Student: The target is the enamine deaminase RidA from Alphaproteobacteria: MIEHLTFSDGPKRVGPFSHAVKSDTYLFVTGQMPTLENEPSKLVSNDIRDQTHQVIKNLSTVLKKSNVPWENIIFVRIYLVNFQDFDIVNKIYETYFSKDKLPARTCIGVTGLAVGASIEIDLIAKT

The starting binder is a nanobody, numbered sequentially along its chain: DVQLVESGGGLVQPGGSLRLSCAASESISDYDAMAWYRQGPGEQRELVAVIYPSGKKVYADSVKGRFTISRDNAKNMVYLLMSNLRPEDTAVYYCNRNFKGPWGQGTQVTVSS

Computed backbone of the complex, before any changes:
Amino acid sequence: MIEHLTFSDGPKRVGPFSHAVKSDTYLFVTGQMPTLENEPSKLVSNDIRDQTHQVIKNLSTVLKKSNVPWENIIFVRIYLVNFQDFDIVNKIYETYFSKDKLPARTCIGVTGLAVGASIEIDLIAKT
Amino acid sequence: DVQLVESGGGLVQPGGSLRLSCAASESISDYDAMAWYRQGPGEQRELVAVIYPSGKKVYADSVKGRFTISRDNAKNMVYLLMSNLRPEDTAVYYCNRNFKGPWGQGTQVTVSS
Repeated sequence: MIEHLTFSDGPKRVGPFSHAVKSDTYLFVTGQMPTLENEPSKLVSNDIRDQTHQVIKNLSTVLKKSNVPWENIIFVRIYLVNFQDFDIVNKIYETYFSKDKLPARTCIGVTGLAVGASIEIDLIAKT
Repeated sequence: DVQLVESGGGLVQPGGSLRLSCAASESISDYDAMAWYRQGPGEQRELVAVIYPSGKKVYADSVKGRFTISRDNAKNMVYLLMSNLRPEDTAVYYCNRNFKGPWGQGTQVTVSS
């Protein structure tokens, strides 16, 4: 069974995608930008540290609205426009996870991201 | 683990002011986002204000123009200055690091005539 989840009070969508897709025991969460809630074209700031926190907050909002605990994340993908941000992003990222329950992860450099963002993150969680 | 202890709450009349304080047991990093949440009777905990590593401040619409978040990393302190308080601001207020737990016991703010 496949459920396409959209939330009127979630991070505002600006394109042809759902907030998440639930397929049996898996939740696939769409990539989040470091945008402010209800302002999908406005970045929290140009600071990569702020953006990392905001992306994670936006992901957390989608998980909460999907009734999936943060601890159920199994796979994370991180997209960086400037790969030199890797160490700074990791320092913040690790504060959001228990050392015993780190998800699988891919982190890659990309040419560009929507809204002029420096970071985007998507994830898969177990329902 | 960082422990956060909130203080400064109390009973105040509508239109009044309070300053909440949050003491952290260990260093608050220049990489941390610090926040205040509140939980009213029978309500879920809601984000009220956040101060990001850059110093950027973001507020819930319900408190914009009335509340000011600040931090002093050298003293491991976070503050919430609340002005023009309304009965709707009555809640237990919680300090938070990086939008996740753990949570302290909070400090009660009651706005009543």

Where do they meet?

Tutor: On a helical patch of the target that includes R49, D50, H53, Q54, K57, I88, K91, I92, T95 and Y96, bordered by loop residues such as V44 and D47. All structures and binding effects here are computed, not measured. Each step is compared with the reference, the best design so far.

Student: In the binder's CDR2, S54 rests against the target's D47 and hydrogen-bonds to D50 through both backbone and side chain. What does S54->H do?

Tutor: It is predicted to weaken binding greatly, and no reliable pose emerges. The imidazole ring is probably too bulky to reproduce serine's short reach to the carboxylate.

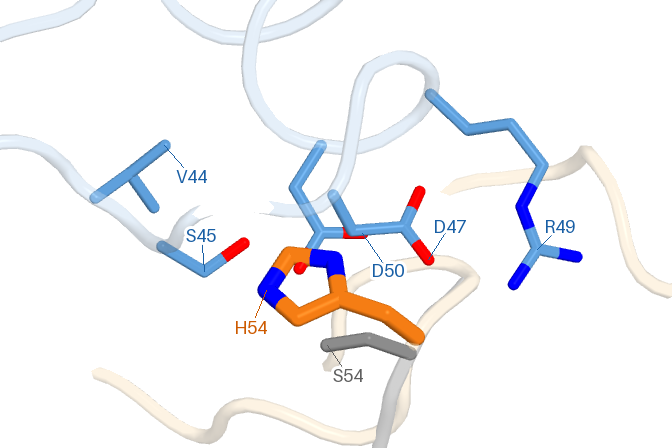
S54->H overlaid on the reference pose near the target's D47 and D50, with the old side chain gray, the new one orange and target residues blue. These views use one predicted model apiece and draw its polar contacts as dashes; some don't hold up in repeat predictions, and the text doesn't count them.

Student: Binder Y52, also in CDR2, lies against the target's V44, D50 and H53 and hydrogen-bonds to Q54. How about Y52->Q?

Tutor: The modelled interaction gets much weaker, and the binder's placement becomes uncertain. Glutamine can hydrogen-bond, but presumably cannot replace the ring's broad surface.

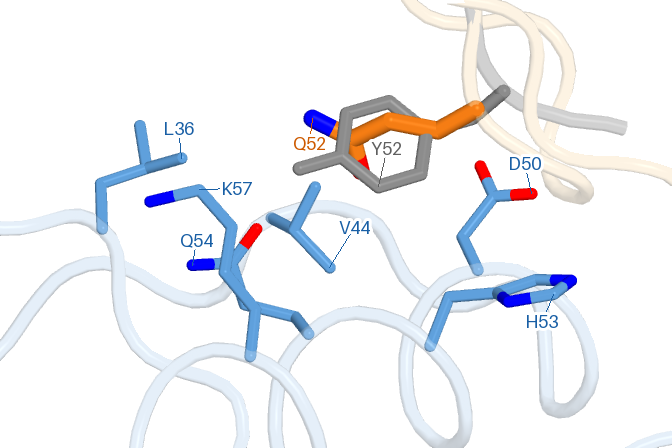
Y52->Q overlaid on the reference pose, with the target's V44, D50, H53 and Q54.

Student: Next come Y31->K, D32->S and Y52->H together. In CDR1, Y31 touches the target's R49, I88, K91 and I92, and its backbone bonds to H53. D32 only grazes H53, and Y52 sits as before.

Tutor: This variant is predicted to bind far more weakly, with no dependable pose. A lysine near the target's R49 and K91 could be repelled, but the changes cannot be judged separately.

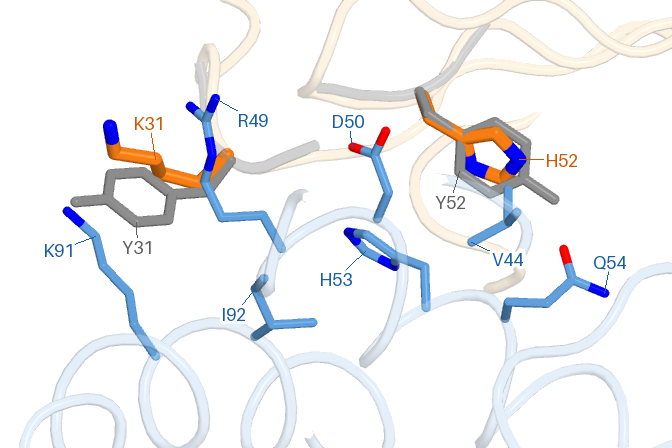
Y52->H and Y31->K overlaid on the reference pose, with the target's R49, D50, H53 and K91.

Student: What about Y31->W, S54->V and F99->W? Those replace the tyrosine by the target's I88 and I92, the serine bonded to D50, and a CDR3 phenylalanine that leans on K57.

Tutor: Together they are predicted to weaken binding sharply, leaving the pose unresolved. Valine lacks serine's hydroxyl and both tryptophans add bulk, so any of them might contribute.

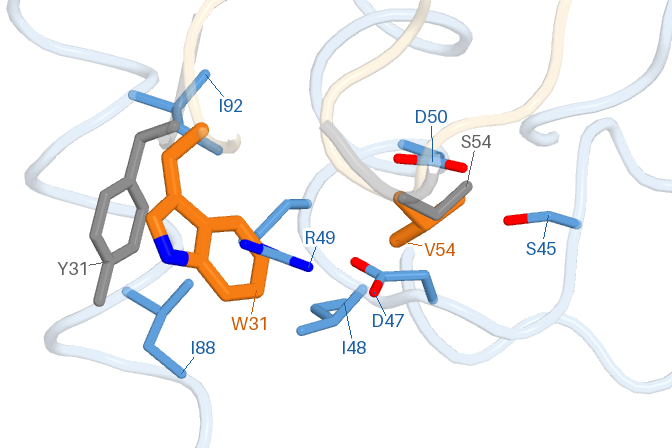
Y31->W and S54->V overlaid on the reference pose, with the target's D47, D50, I88 and I92.

Student: Binder P53 nestles against the target's R49, D50 and H53. What happens with P53->Q?

Tutor: The modelled interaction gets far weaker. Of those partners, glutamine keeps only R49, and binder D30 loses its backbone hydrogen bond to that arginine. Proline's compact ring probably both fills this spot and holds the loop in shape.

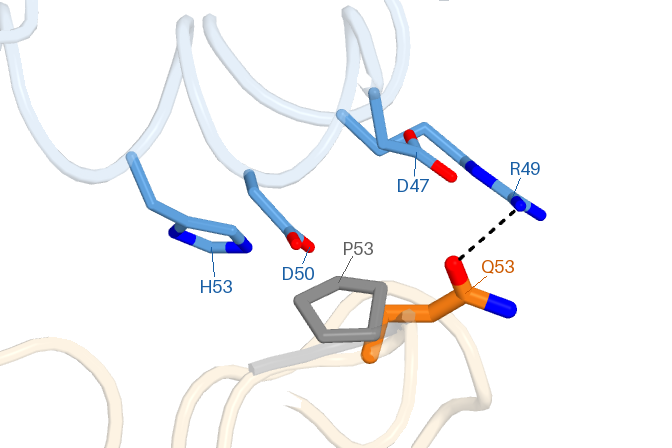
P53->Q beside the target's D47, R49, D50 and H53.

Student: And Y52->R, replacing the ring that lies on the target's V44, D50 and H53?

Tutor: Predicted binding is much weaker, and no trustworthy pose appears. The nearby D50 might seem to invite a positive charge, but a long, flexible arginine is apparently a poor substitute for the ring.

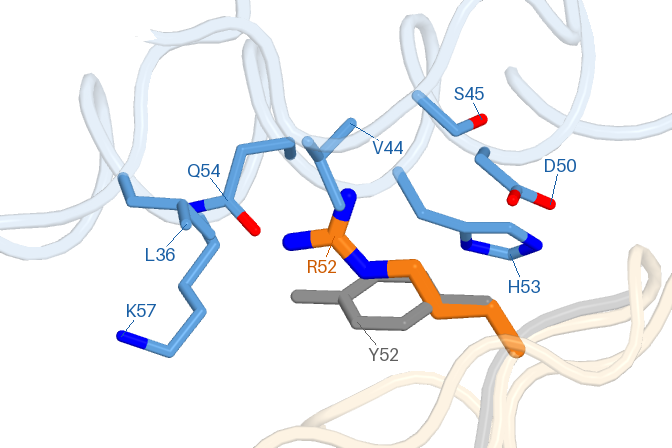
Y52->R overlaid on the reference pose, with the target's V44, D50, H53 and K57.

Student: Y31->F removes just the hydroxyl from the tyrosine among the target's R49, I88, K91 and I92. Does that matter?

Tutor: It is predicted to weaken binding greatly, with the pose left in doubt. The contacts don't explain this, since the tyrosine's hydrogen bond to the target comes from its backbone.

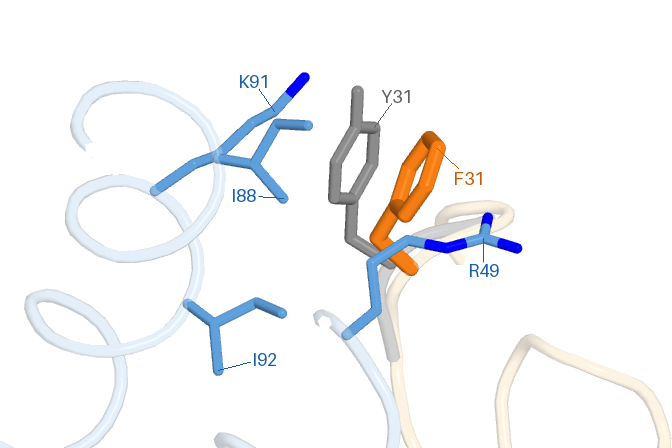
Y31->F overlaid on the reference pose, with the target's R49, I88, K91 and I92.

Student: What if F99, which leans on the target's K57, changes alone, as F99->M?

Tutor: That variant is predicted to bind much more weakly and has no settled pose. A flat ring may cover the lysine's hydrocarbon stem better than methionine does, though that is tentative.

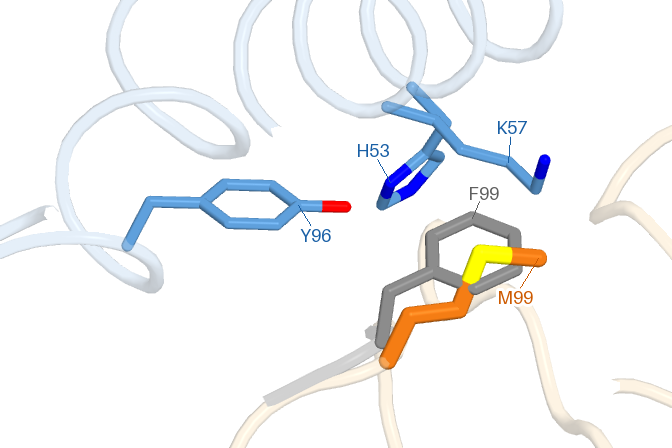
F99->M overlaid on the reference pose, with the target's H53, K57 and Y96.

Student: In CDR3, N98 touches the target's H53 and Y96, hydrogen-bonds to T95, and bonds to Y96 through its backbone. How does N98->L fare?

Tutor: The modelled interaction gets stronger, so this becomes the reference. Leucine gives up those hydrogen bonds and only brushes the target's H53, K57 and Y96. A nonpolar group may suit the neighboring rings, but such light contacts hardly explain the gain.

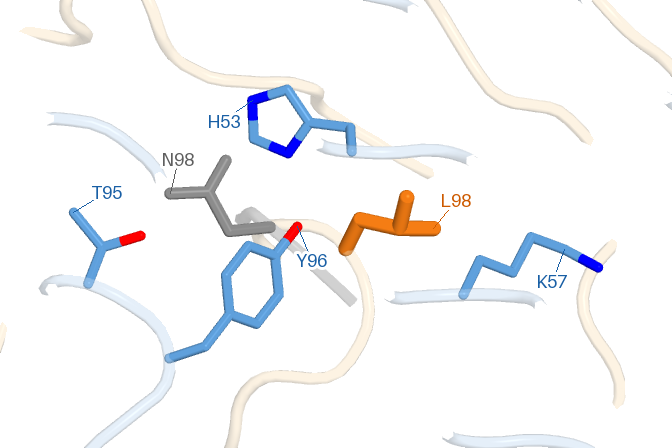
N98->L among the target's H53, K57, T95 and Y96.

Student: With that leucine in place, what about Y52->F? It removes the hydroxyl from the tyrosine that bonds to the target's Q54.

Tutor: It is predicted to strengthen binding and is carried forward too. Phenylalanine still covers the target's V44, D50 and H53, and now simply rests against Q54. Given the glutamine and arginine results, the ring seems to matter more than the hydrogen bond.

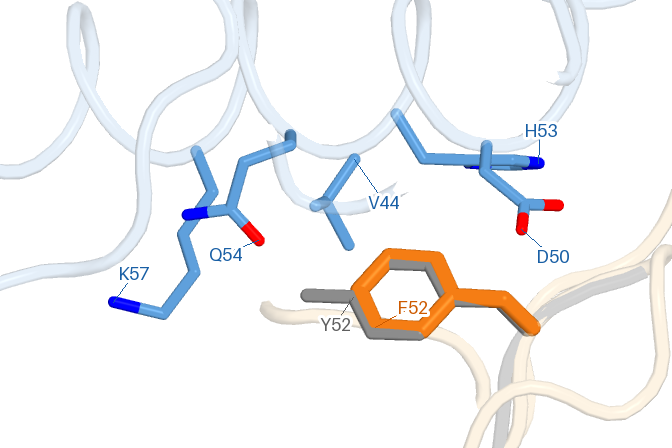
Y52->F against the target's V44, D50, H53 and Q54.

Student: Y31->D puts a negative charge where the tyrosine meets the target's R49, I88, K91 and I92. What follows?

Tutor: The modelled interaction is about unchanged, and the reference stays. Aspartate forms salt bridges with the target's R49 and K91, still touches I88 and I92, and keeps the backbone bond to H53. Binder D30, however, loses its backbone bond to R49. Gains and losses may cancel, especially as exposed salt bridges compete with water.

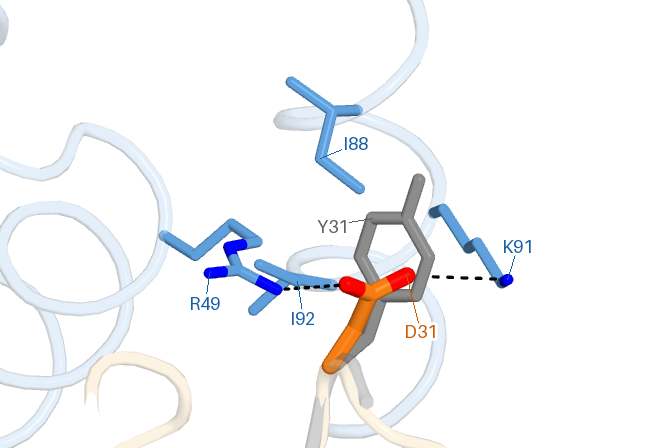
Y31->D beside the target's R49, I88, K91 and I92.

Student: Now A33->L, L98->V and F99->M. In the current reference, A33 touches the target's H53 and bonds to it through the backbone, L98 meets H53 and K57, and F99 lies against I56, S60, W70 and Y96.

Tutor: The combination is predicted to bind more weakly. Binder L33 still touches H53 but loses the backbone bond, V98 only grazes Y96, and M99 keeps phenylalanine's partners. Binder V58 also leaves the target's L36. A looser hold around H53 is a plausible cause, though no change is isolated.

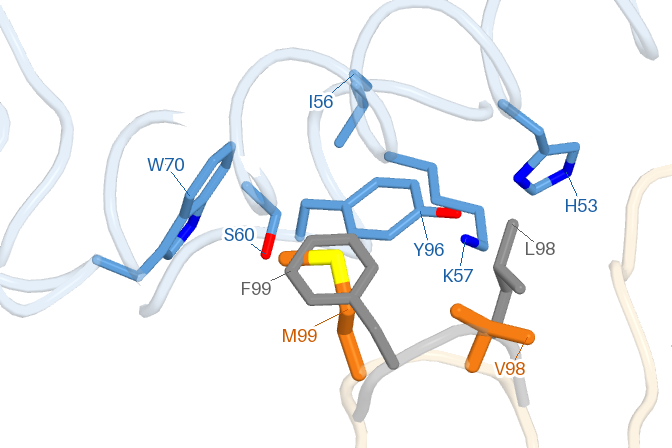
F99->M and L98->V near the target's H53, I56, K57, W70 and Y96.

Student: Binder F52 covers the target's V44, D50, H53 and Q54. What does F52->N give?

Tutor: A far weaker modelled interaction, without a credible pose. Like glutamine, this amide probably cannot supply the flat surface that tyrosine and phenylalanine offer.

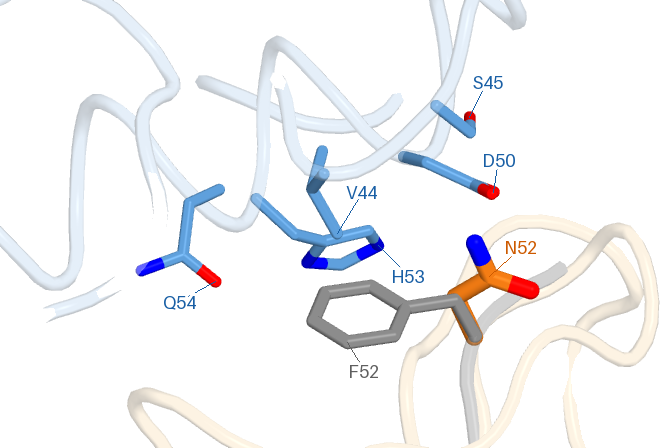
F52->N overlaid on the reference pose, with the target's V44, D50, H53 and Q54.

Student: Take Y31->S, M34->L and L98->N together. Y31 spans the target's R49, I88, K91 and I92, M34 has no lasting target contact, and L98 meets H53 and K57.

Tutor: This design is predicted to bind more tightly and becomes the reference. Binder S31 keeps the backbone bond to the target's H53 and touches I92, while L34 still makes no steady contact. The restored N98 meets H53 and Y96 and regains its bond to T95, although binder D30 loses its backbone bond to R49. No single change can take the credit, but a large side chain at 31 appears unnecessary in this background.

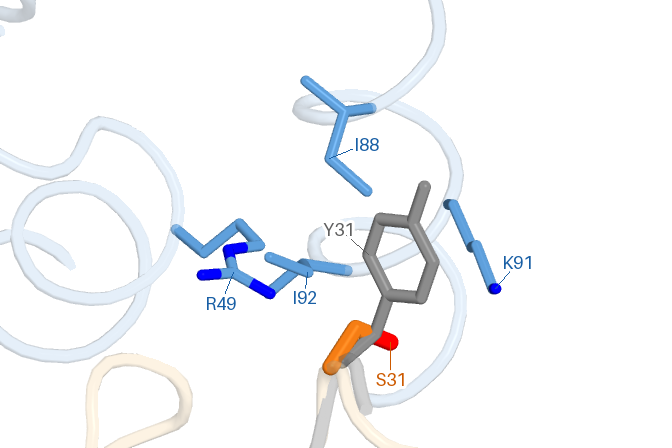
Y31->S near the target's R49, I88, K91 and I92.

Student: Binder D30 now only skims the target's R49 and K91. How about D30->Y?

Tutor: It is predicted to weaken binding severely, and the pose becomes unreliable. Such faint contacts don't account for that, though the negative charge may complement those basic residues from a distance.

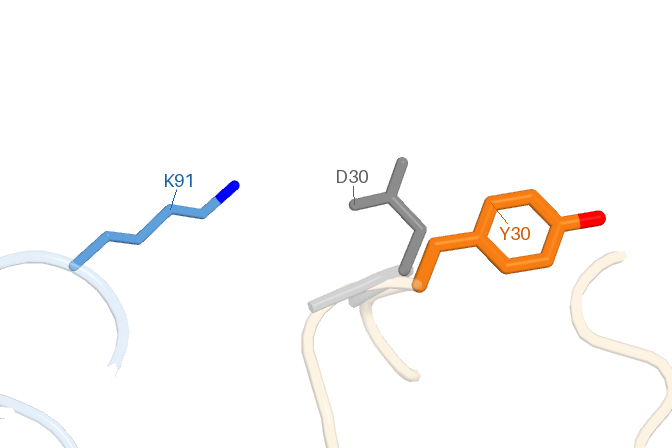
D30->Y overlaid on the reference pose near the target's K91.

Student: And S54->Y, at the serine that touches the target's D47 and bonds to D50?

Tutor: The modelled interaction gets much weaker, with no convincing placement. Tyrosine has a hydroxyl too, but holds it far from the backbone. As with histidine, the ring probably crowds a spot suited to serine.

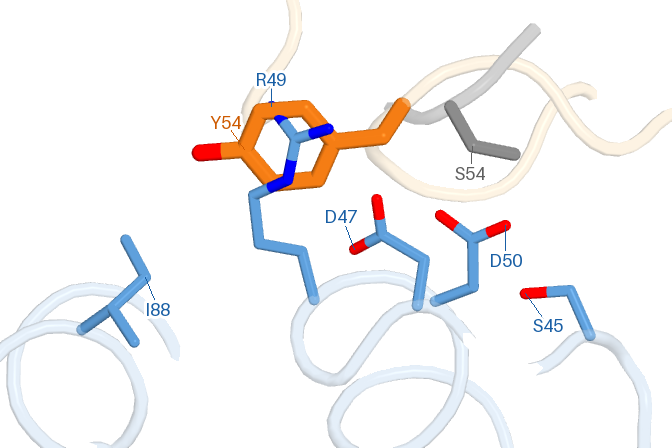
S54->Y overlaid on the reference pose, with the target's D47, R49 and D50.

Student: Which design comes out best overall?

Tutor: The one carrying Y31->S, M34->L and Y52->F, with position 98 back to asparagine. It is predicted to bind far more tightly than the start, and its interface is modelled with confidence: DVQLVESGGGLVQPGGSLRLSCAASESISDSDALAWYRQGPGEQRELVAVIFPSGKKVYADSVKGRFTISRDNAKNMVYLLMSNLRPEDTAVYYCNRNFKGPWGQGTQVTVSS

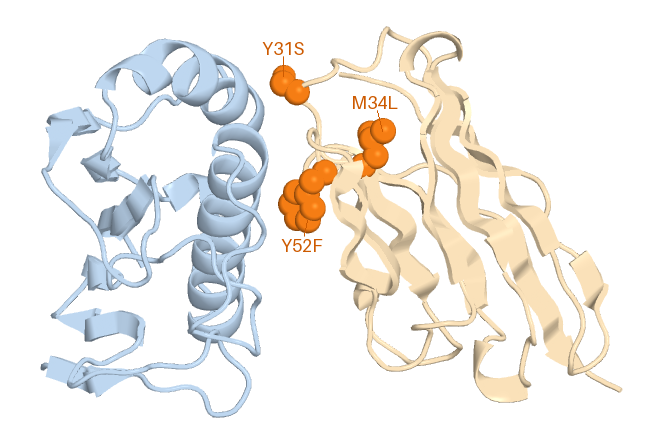
The whole final complex, with the target pale blue, the binder pale orange and side chains that differ from the start as orange spheres.

Student: So what does this target want from a binder?

Tutor: The predictions favor a close fit around the target's D50 and H53. Binder CDR2 supplies much of it, with an aromatic ring at 52, preferably phenylalanine, a compact proline at 53, and a small serine at 54 bonding to D50. In CDR1, the backbones of 31 and 33 bond to the target's H53. Alanine suits 33, serine or aspartate is accommodated at 31 in the later designs, and aspartate is preferred over tyrosine at 30.

In CDR3, the predictions favor keeping F99, near the target's K57 in the final design. Binder position 98 can take either leucine or an asparagine that bonds to T95, depending on the background.

They argue against flexible polar or charged side chains at 52, glutamine at 53 and bulk at 54. They also call for caution at 31, where even phenylalanine is predicted to weaken the starting design greatly.